Client: The target is GTP cyclohydrolase 1 from Alkalilimnicola ehrlichii.

Target sequence: MSERIEAAYRRILQDLGEDPDREGLKDTPARAAKAMRFLTKGYQEDLDQVLNGAVFSSDNDEMVIVRNIELYSLCEHHLLPFIGRAHVAYLPDGKVIGLSKVARIVDMYARRLQIQENLTRQIALAVQQVTGGKGVAVYINARHLCMMMRGVEKQNSEMSTSVMLGDFRENPKTRNEFLQLIRTP

Starting binder: GNFFFDNFSEEEIAHYRAVFKRFGDIIDEAYARAKAAGNEEKMEAVESHGILTELVQITFEKAVEIQRANQ

The predicted pose of the binder on its target:
């Protein structure tokens, strides 16, 4: 599999009119293949593997929030990078998950060919599924190479997406608490 | 026009170079944070984006080179 991806990158360089054997490019196909495999390895994972049993009984019913989860993904339209941060909250109802597992869920979905809106929804639905709680909120802010390159877009443009489930959707006080917490320095 | 199929104006060339520089700065800053934190998996994620961004830039600069040779 890795050799086929590497050969494809070599072929791309040849078809662009480059010499893939020149000193500056001789390692590029192998490096690109490794990078593509890393950034798509989420396709080979599932929620049970990511959780690895880290779901715990808890009497806590207060909001759990994990902020500033850096994410690194690829836009499915052009296979170009987008880089951003996810903020994830849930309201427990008998269960909590390990704090590192929230970030691992984000990584699992981010390491795929993605659309930021779908990425946001997939994380929210996954967290709701594994916690079974009263609600989930996910907010993603990201910069997309493809959007920055599309003419009138500025180099500093950002895309914001959110998904609110359960009490975060139905109760403005819960939603506003989340939004205030992600703005706190 | 299409990114890799049409001739680029000088204004478009300057814009794309500015975008690559800005995105490269974002990548460099993210790498520095990951390195300072000792987070090797994050370092690999950022480095992987850098490699793919560099490939896009190589493609763009080659397209500009071909365009100028045909003028």
């Amino acid at each position: 599999m890795s050799e086929r991806i590497e050969a494809a990158y070599r072929r791309i360089l040849q078809d662009l009119g480059e010499d893939p054997d020149r000193e500056g490019l001789k390692d590029t196909p192998a490096r690109a293949a490794k990078a593509m495999r890393f950034l798509t390895k989420g396709y080979q994972e599932d929620l049970d593997q990511v959780l690895n049993g880290a779901v715990f009984s808890s009497d806590n019913d207060e909001m759990v929030i994990v902020r500033n989860i850096e994410l690194y993904s690829l836009c499915e339209h052009h296979l170009l990078p987008f880089i951003g941060r996810a903020h994830v909250a849930y309201l427990p109802d008998g269960k909590v998950i390990g704090l590192s597992k929230v970030a691992r869920i984000v990584d699992m979905y981010a390491r795929r060919l993605q659309i930021q809106e779908n990425l946001t929804r997939q994380i929210a639905l996954a967290v709701q599924q594994v916690t079974g709680g009263k609600g989930v909120a996910v907010y993603i802010n990201a910069r997309h190479l493809c959007m920055m390159m599309r003419g009138v877009e500025k180099q500093n443009s950002e895309m914001s997406t959110s998904v609110m489930l359960g009490d975060f959707r139905e109760n403005p006080k819960t939603r506003n608490e989340f939004l205030q917490l992600i703005r706190t320095p | 026009g299409n990114f890799f199929f049409d001739n680029f104006s000088e204004e478009e060339i300057a814009h794309y170079r500015a975008v690559f520089k800005r995105f490269g700065d974002i990548i460099d800053e993210a790498y520095a944070r990951a390195k300072a934190a000792g987070n090797e998996e994050k370092m690999e994620a950022v480095e992987s984006h850098g490699i793919l961004t560099e490939l896009v830039q190589i493609t763009f600069e080659k397209a500009v080179e071909i365009q100028r040779a045909n003028q």

Consultant: Every structure and effect here is predicted, and none comes from a binding measurement.

Client: What does aspartate in place of Glu41, in the binder's second helix, do?

Consultant: Predicted affinity increases, and this mutant becomes the baseline. Aspartate keeps the salt bridges to the target's Lys41 and Arg111, although it leaves Phe38 and sits near the like-charged Asp107. The shorter acid may hold those bridges with less flexibility to lose.

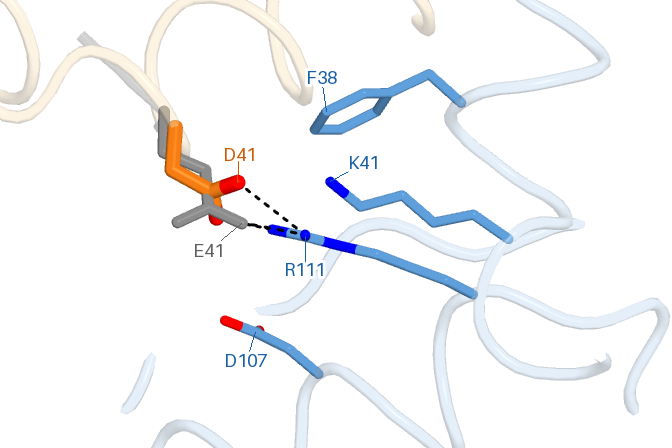
Aspartate (orange) in place of Glu41 (gray), with target residues Phe38, Lys41, Asp107 and Arg111 in blue. Only one of the repeated predictions is pictured each time, with dashes for its possible hydrogen bonds; the discussion ignores those that don't recur across predictions.

Client: And methionine in place of Ser48 with isoleucine in place of Thr59, along the same helix?

Consultant: This mutant scores level with the baseline, which stays. Methionine adds the target's Lys34 and Phe38 to serine's contacts with Ala35 and Leu39, while isoleucine meets target Leu16 as threonine does. The extra contact brings no evident benefit.

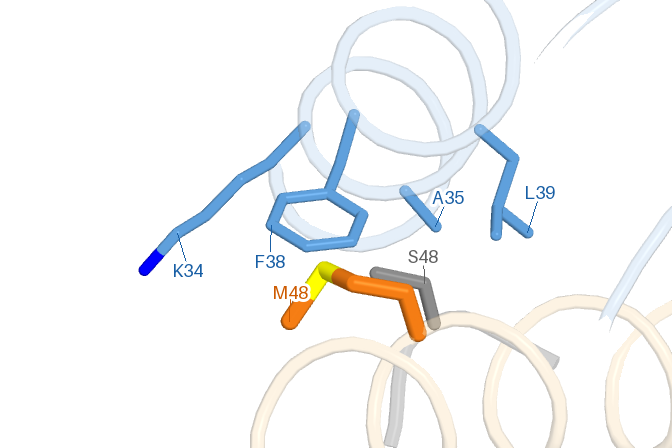
Methionine in place of Ser48, beside target Lys34, Ala35, Phe38 and Leu39.

Client: What about leucine in place of Ile26, in the first helix?

Consultant: Predicted affinity holds steady, so Ile26 remains. Leucine still rests against the target's Arg143 but loses Ile83, a contact that appears dispensable.

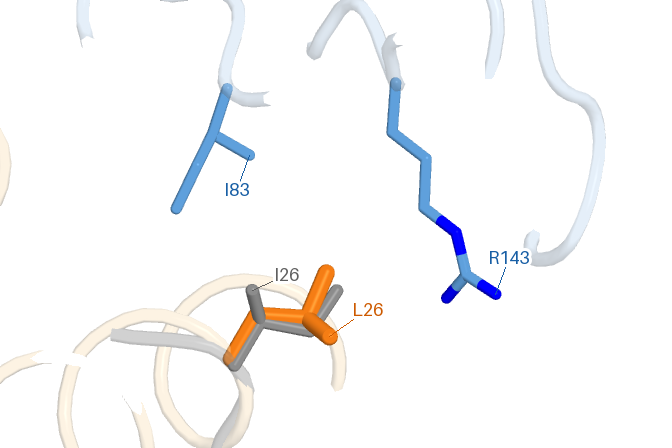
Leucine in place of Ile26, with target Ile83 and Arg143.

Client: Tryptophan in place of Leu55 and valine in place of Lys62, in the second helix?

Consultant: The modelled interaction is about as strong, and neither is kept. The large ring reaches the target's Ile12 and Leu13 as well as Tyr9 and Thr28, while valine gives up target Leu16 and the salt bridge to Glu18. Gain and loss may cancel, or both may be small.

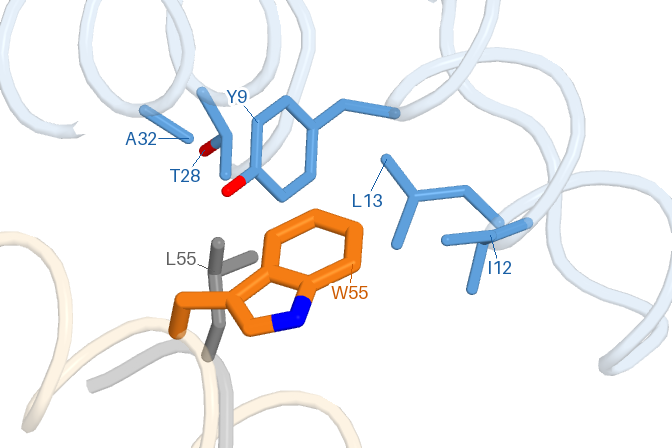
Tryptophan in place of Leu55, among target Tyr9, Ile12, Leu13 and Thr28.

Client: How does leucine in place of Ala45, in that helix, fare?

Consultant: It is expected to be a weaker binder, so alanine stays. Both touch the target's Phe38 and Tyr72, and leucine also reaches Arg111. However, binder Asp41 loses its salt bridge to target Lys41, and binder Lys42 its hydrogen bond to the backbone of target Glu70. The added bulk probably displaces these neighbours.

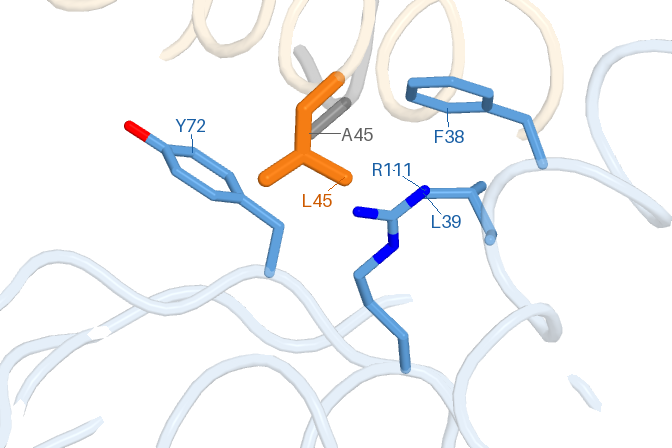
Leucine in place of Ala45, with target Phe38, Tyr72 and Arg111.

Client: Valine in place of Leu52 plus leucine in place of Ile66, further along?

Consultant: Predicted affinity is essentially unchanged, and the baseline stands. The smaller valine keeps the target's Leu74 and trades Ala35 for Pro81, another nonpolar partner. Binder position 66 only grazes target Leu16 either way.

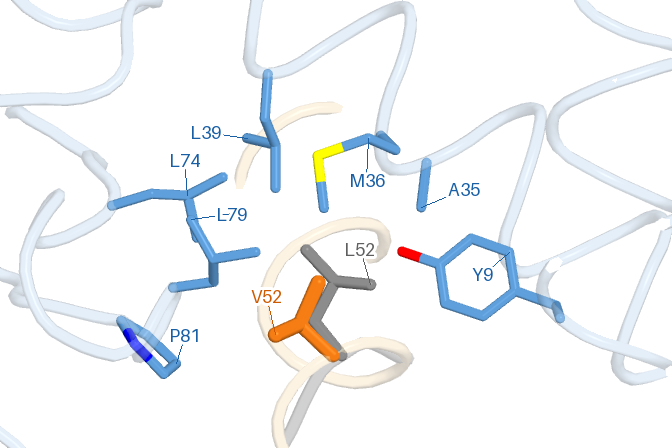
Valine in place of Leu52, near target Ala35, Leu74 and Pro81.

Client: What of valine in place of Ile27 and arginine in place of His49, one in each helix?

Consultant: This mutant scores far below the baseline and is dropped. His49 nestles among the target's Leu39, Tyr72, Pro81 and Phe82 and hydrogen-bonds to the Ser73 backbone, whereas binder Ile27 has no consistent target contact. The mutant cannot be placed reliably on the target, so its contacts are unknown. A long, charged arginine plausibly suits that largely nonpolar pocket poorly, but neither mutation is seen alone.

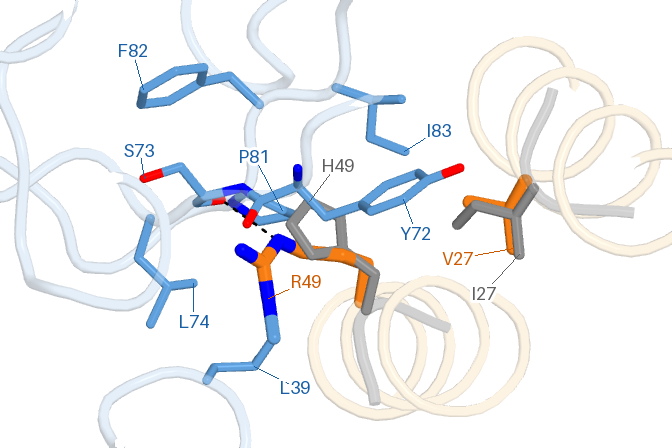
Arginine in place of His49 and valine in place of Ile27, with target Leu39, Tyr72, Ser73 and Pro81.

Client: Asparagine in place of Lys42, in the second helix?

Consultant: The modelled interaction gets stronger, and Asn42 joins Asp41 in the baseline. Lysine bonds to the target's Glu70 backbone and pairs with Asp107, but lies near the positive Arg111. Asparagine instead leans on target Tyr72. Relief from charge repulsion may outweigh the lost bonds.

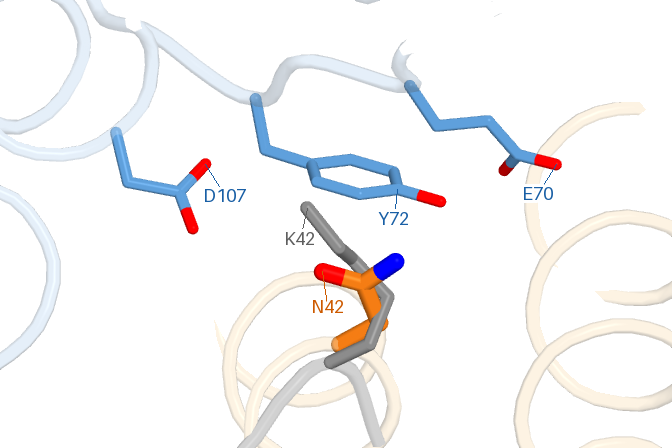
Asparagine in place of Lys42, with target Glu70, Tyr72 and Asp107.

Client: And phenylalanine in place of Tyr16, in the first helix?

Consultant: It scores on a par with the baseline, so tyrosine stays. Either ring lies against the target's Met149, suggesting the hydroxyl matters little. Binder His15 loses its hydrogen bond to target Gly151 without apparent cost.

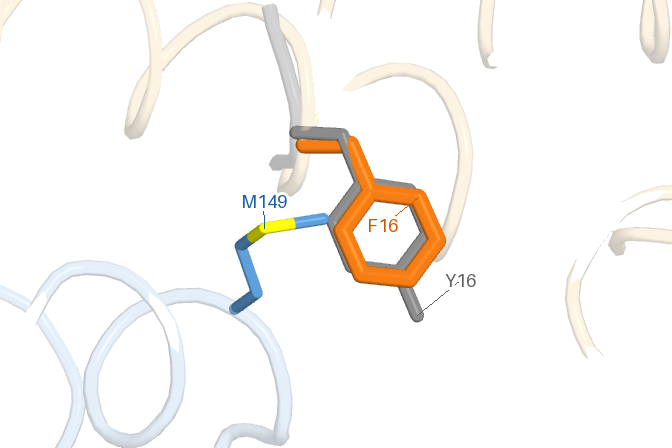
Phenylalanine in place of Tyr16, beside target Met149.

Client: Leucine in place of Ile58, in the second helix?

Consultant: Predicted affinity hardly moves, and isoleucine is retained. Both merely brush the target's Leu13 and Leu25, with leucine also skimming its Glu18 and Arg22, so little seems at stake.

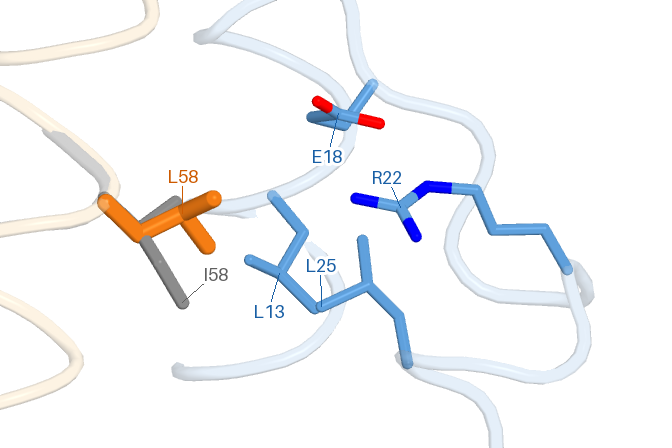
Leucine in place of Ile58, near target Leu13, Glu18, Arg22 and Leu25.

Client: What about lysine in place of the binder's own Arg22, in the first helix?

Consultant: The modelled interaction is much the same, leaving the baseline as it is. Lysine keeps the contact with target Met148 and gains a hydrogen bond to Asn156, perhaps offset by the like charge of nearby Arg143.

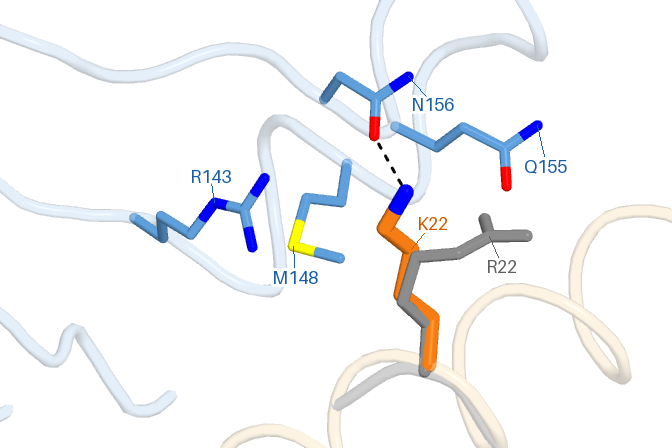
Lysine in place of Arg22, with target Arg143, Met148 and Asn156.

Client: Tryptophan in place of Val19, in the first helix, with glutamate in place of Asp41?

Consultant: Predicted affinity decreases, so neither carries forward. Tryptophan keeps the target's Met148 but exchanges Met149 for Gln155, and binder His15 loses its hydrogen bonds to the backbone of target Met148 and Gly151. The ring may crowd this patch. Glutamate pairs with target Lys41 and Arg111, yet it undoes a favorable mutation, so either could be responsible.

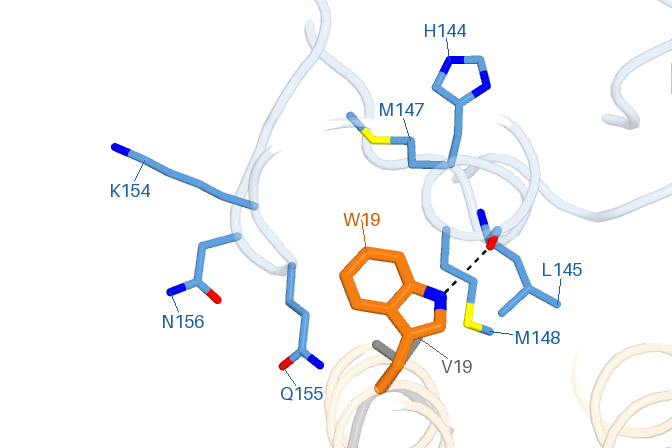
Tryptophan in place of Val19, near target Met148 and Gln155.

Client: Isoleucine in place of Val46, in the second helix?

Consultant: This mutant roughly ties with the baseline and is set aside. Both side chains touch the target's Tyr72, and the extra carbon finds no new partner.

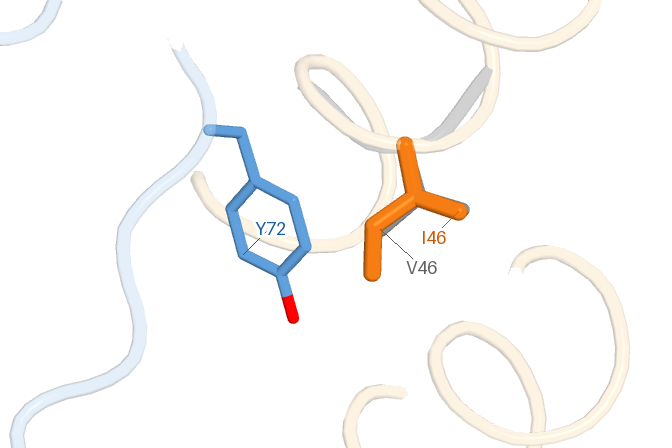
Isoleucine in place of Val46, beside target Tyr72.

Client: And alanine in place of Val46 with leucine in place of Thr53, in the same helix?

Consultant: This is expected to be a stronger binder, and both mutations enter the baseline. Alanine still touches the target's Tyr72. Where threonine scarcely reaches target Pro81 and Leu145, leucine settles against Leu145, and binder Leu52 shifts from target Ala35 to Met36 and Leu39. Better hydrophobic burial is a reasonable explanation, though the credit belongs to the pair.

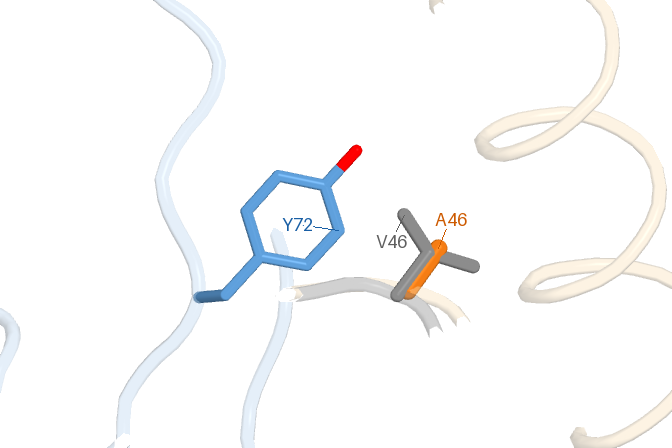
Alanine in place of Val46, beside target Tyr72.

Client: Alanine in place of Ser48 with threonine in place of His49?

Consultant: Predicted affinity stays about the same, and so the baseline is kept. Alanine preserves the contacts with the target's Ala35 and Leu39. Threonine holds target Pro81 and Ile83 but loses Leu39, Tyr72 and the Ser73 hydrogen bond, so histidine appears replaceable, at least in this combination.

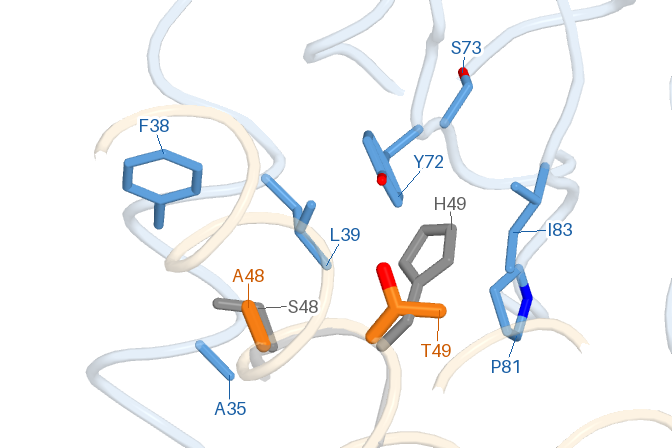
Threonine in place of His49 and alanine in place of Ser48, with target Ala35, Leu39, Tyr72, Pro81 and Ile83.

Client: Which design ranks best overall?

Consultant: The one carrying Asp41, Asn42, Ala46 and Leu53, which scores far above the start and has a confidently predicted interface.

Its sequence: GNFFFDNFSEEEIAHYRAVFKRFGDIIDEAYARAKAAGNEDNMEAAESHGILLELVQITFEKAVEIQRANQ

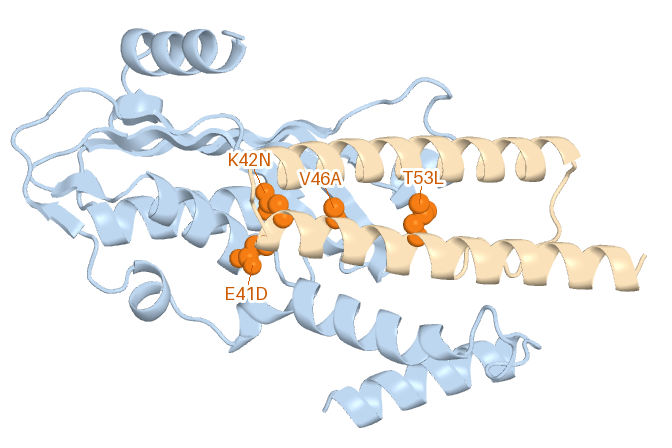
The whole final complex, with the target pale blue, the binder pale orange and side chains that differ from the start as orange spheres.

Client: So what does this target want from a binder?

Consultant: The predictions favor a hydrophobic face with polar edges. On the binder's first helix, Tyr16, Val19 and Phe20 gather around target Met149, Phe23 covers target Pro81, Ile83, Leu145 and Met148, and binder His15 bonds to the nearby target backbone. On the second, His49 fills the pocket beside target Tyr72, while binder Ile51, Leu52 and Leu55 extend the nonpolar surface.

They also favor a short acid at binder position 41 facing target Arg111, a neutral polar residue at 42, a small side chain at 45, and alanine at 46 together with leucine at 53. They argue against lysine at 42 and leucine at 45 and, less certainly because each comes with another mutation, against tryptophan at 19 and arginine at 49.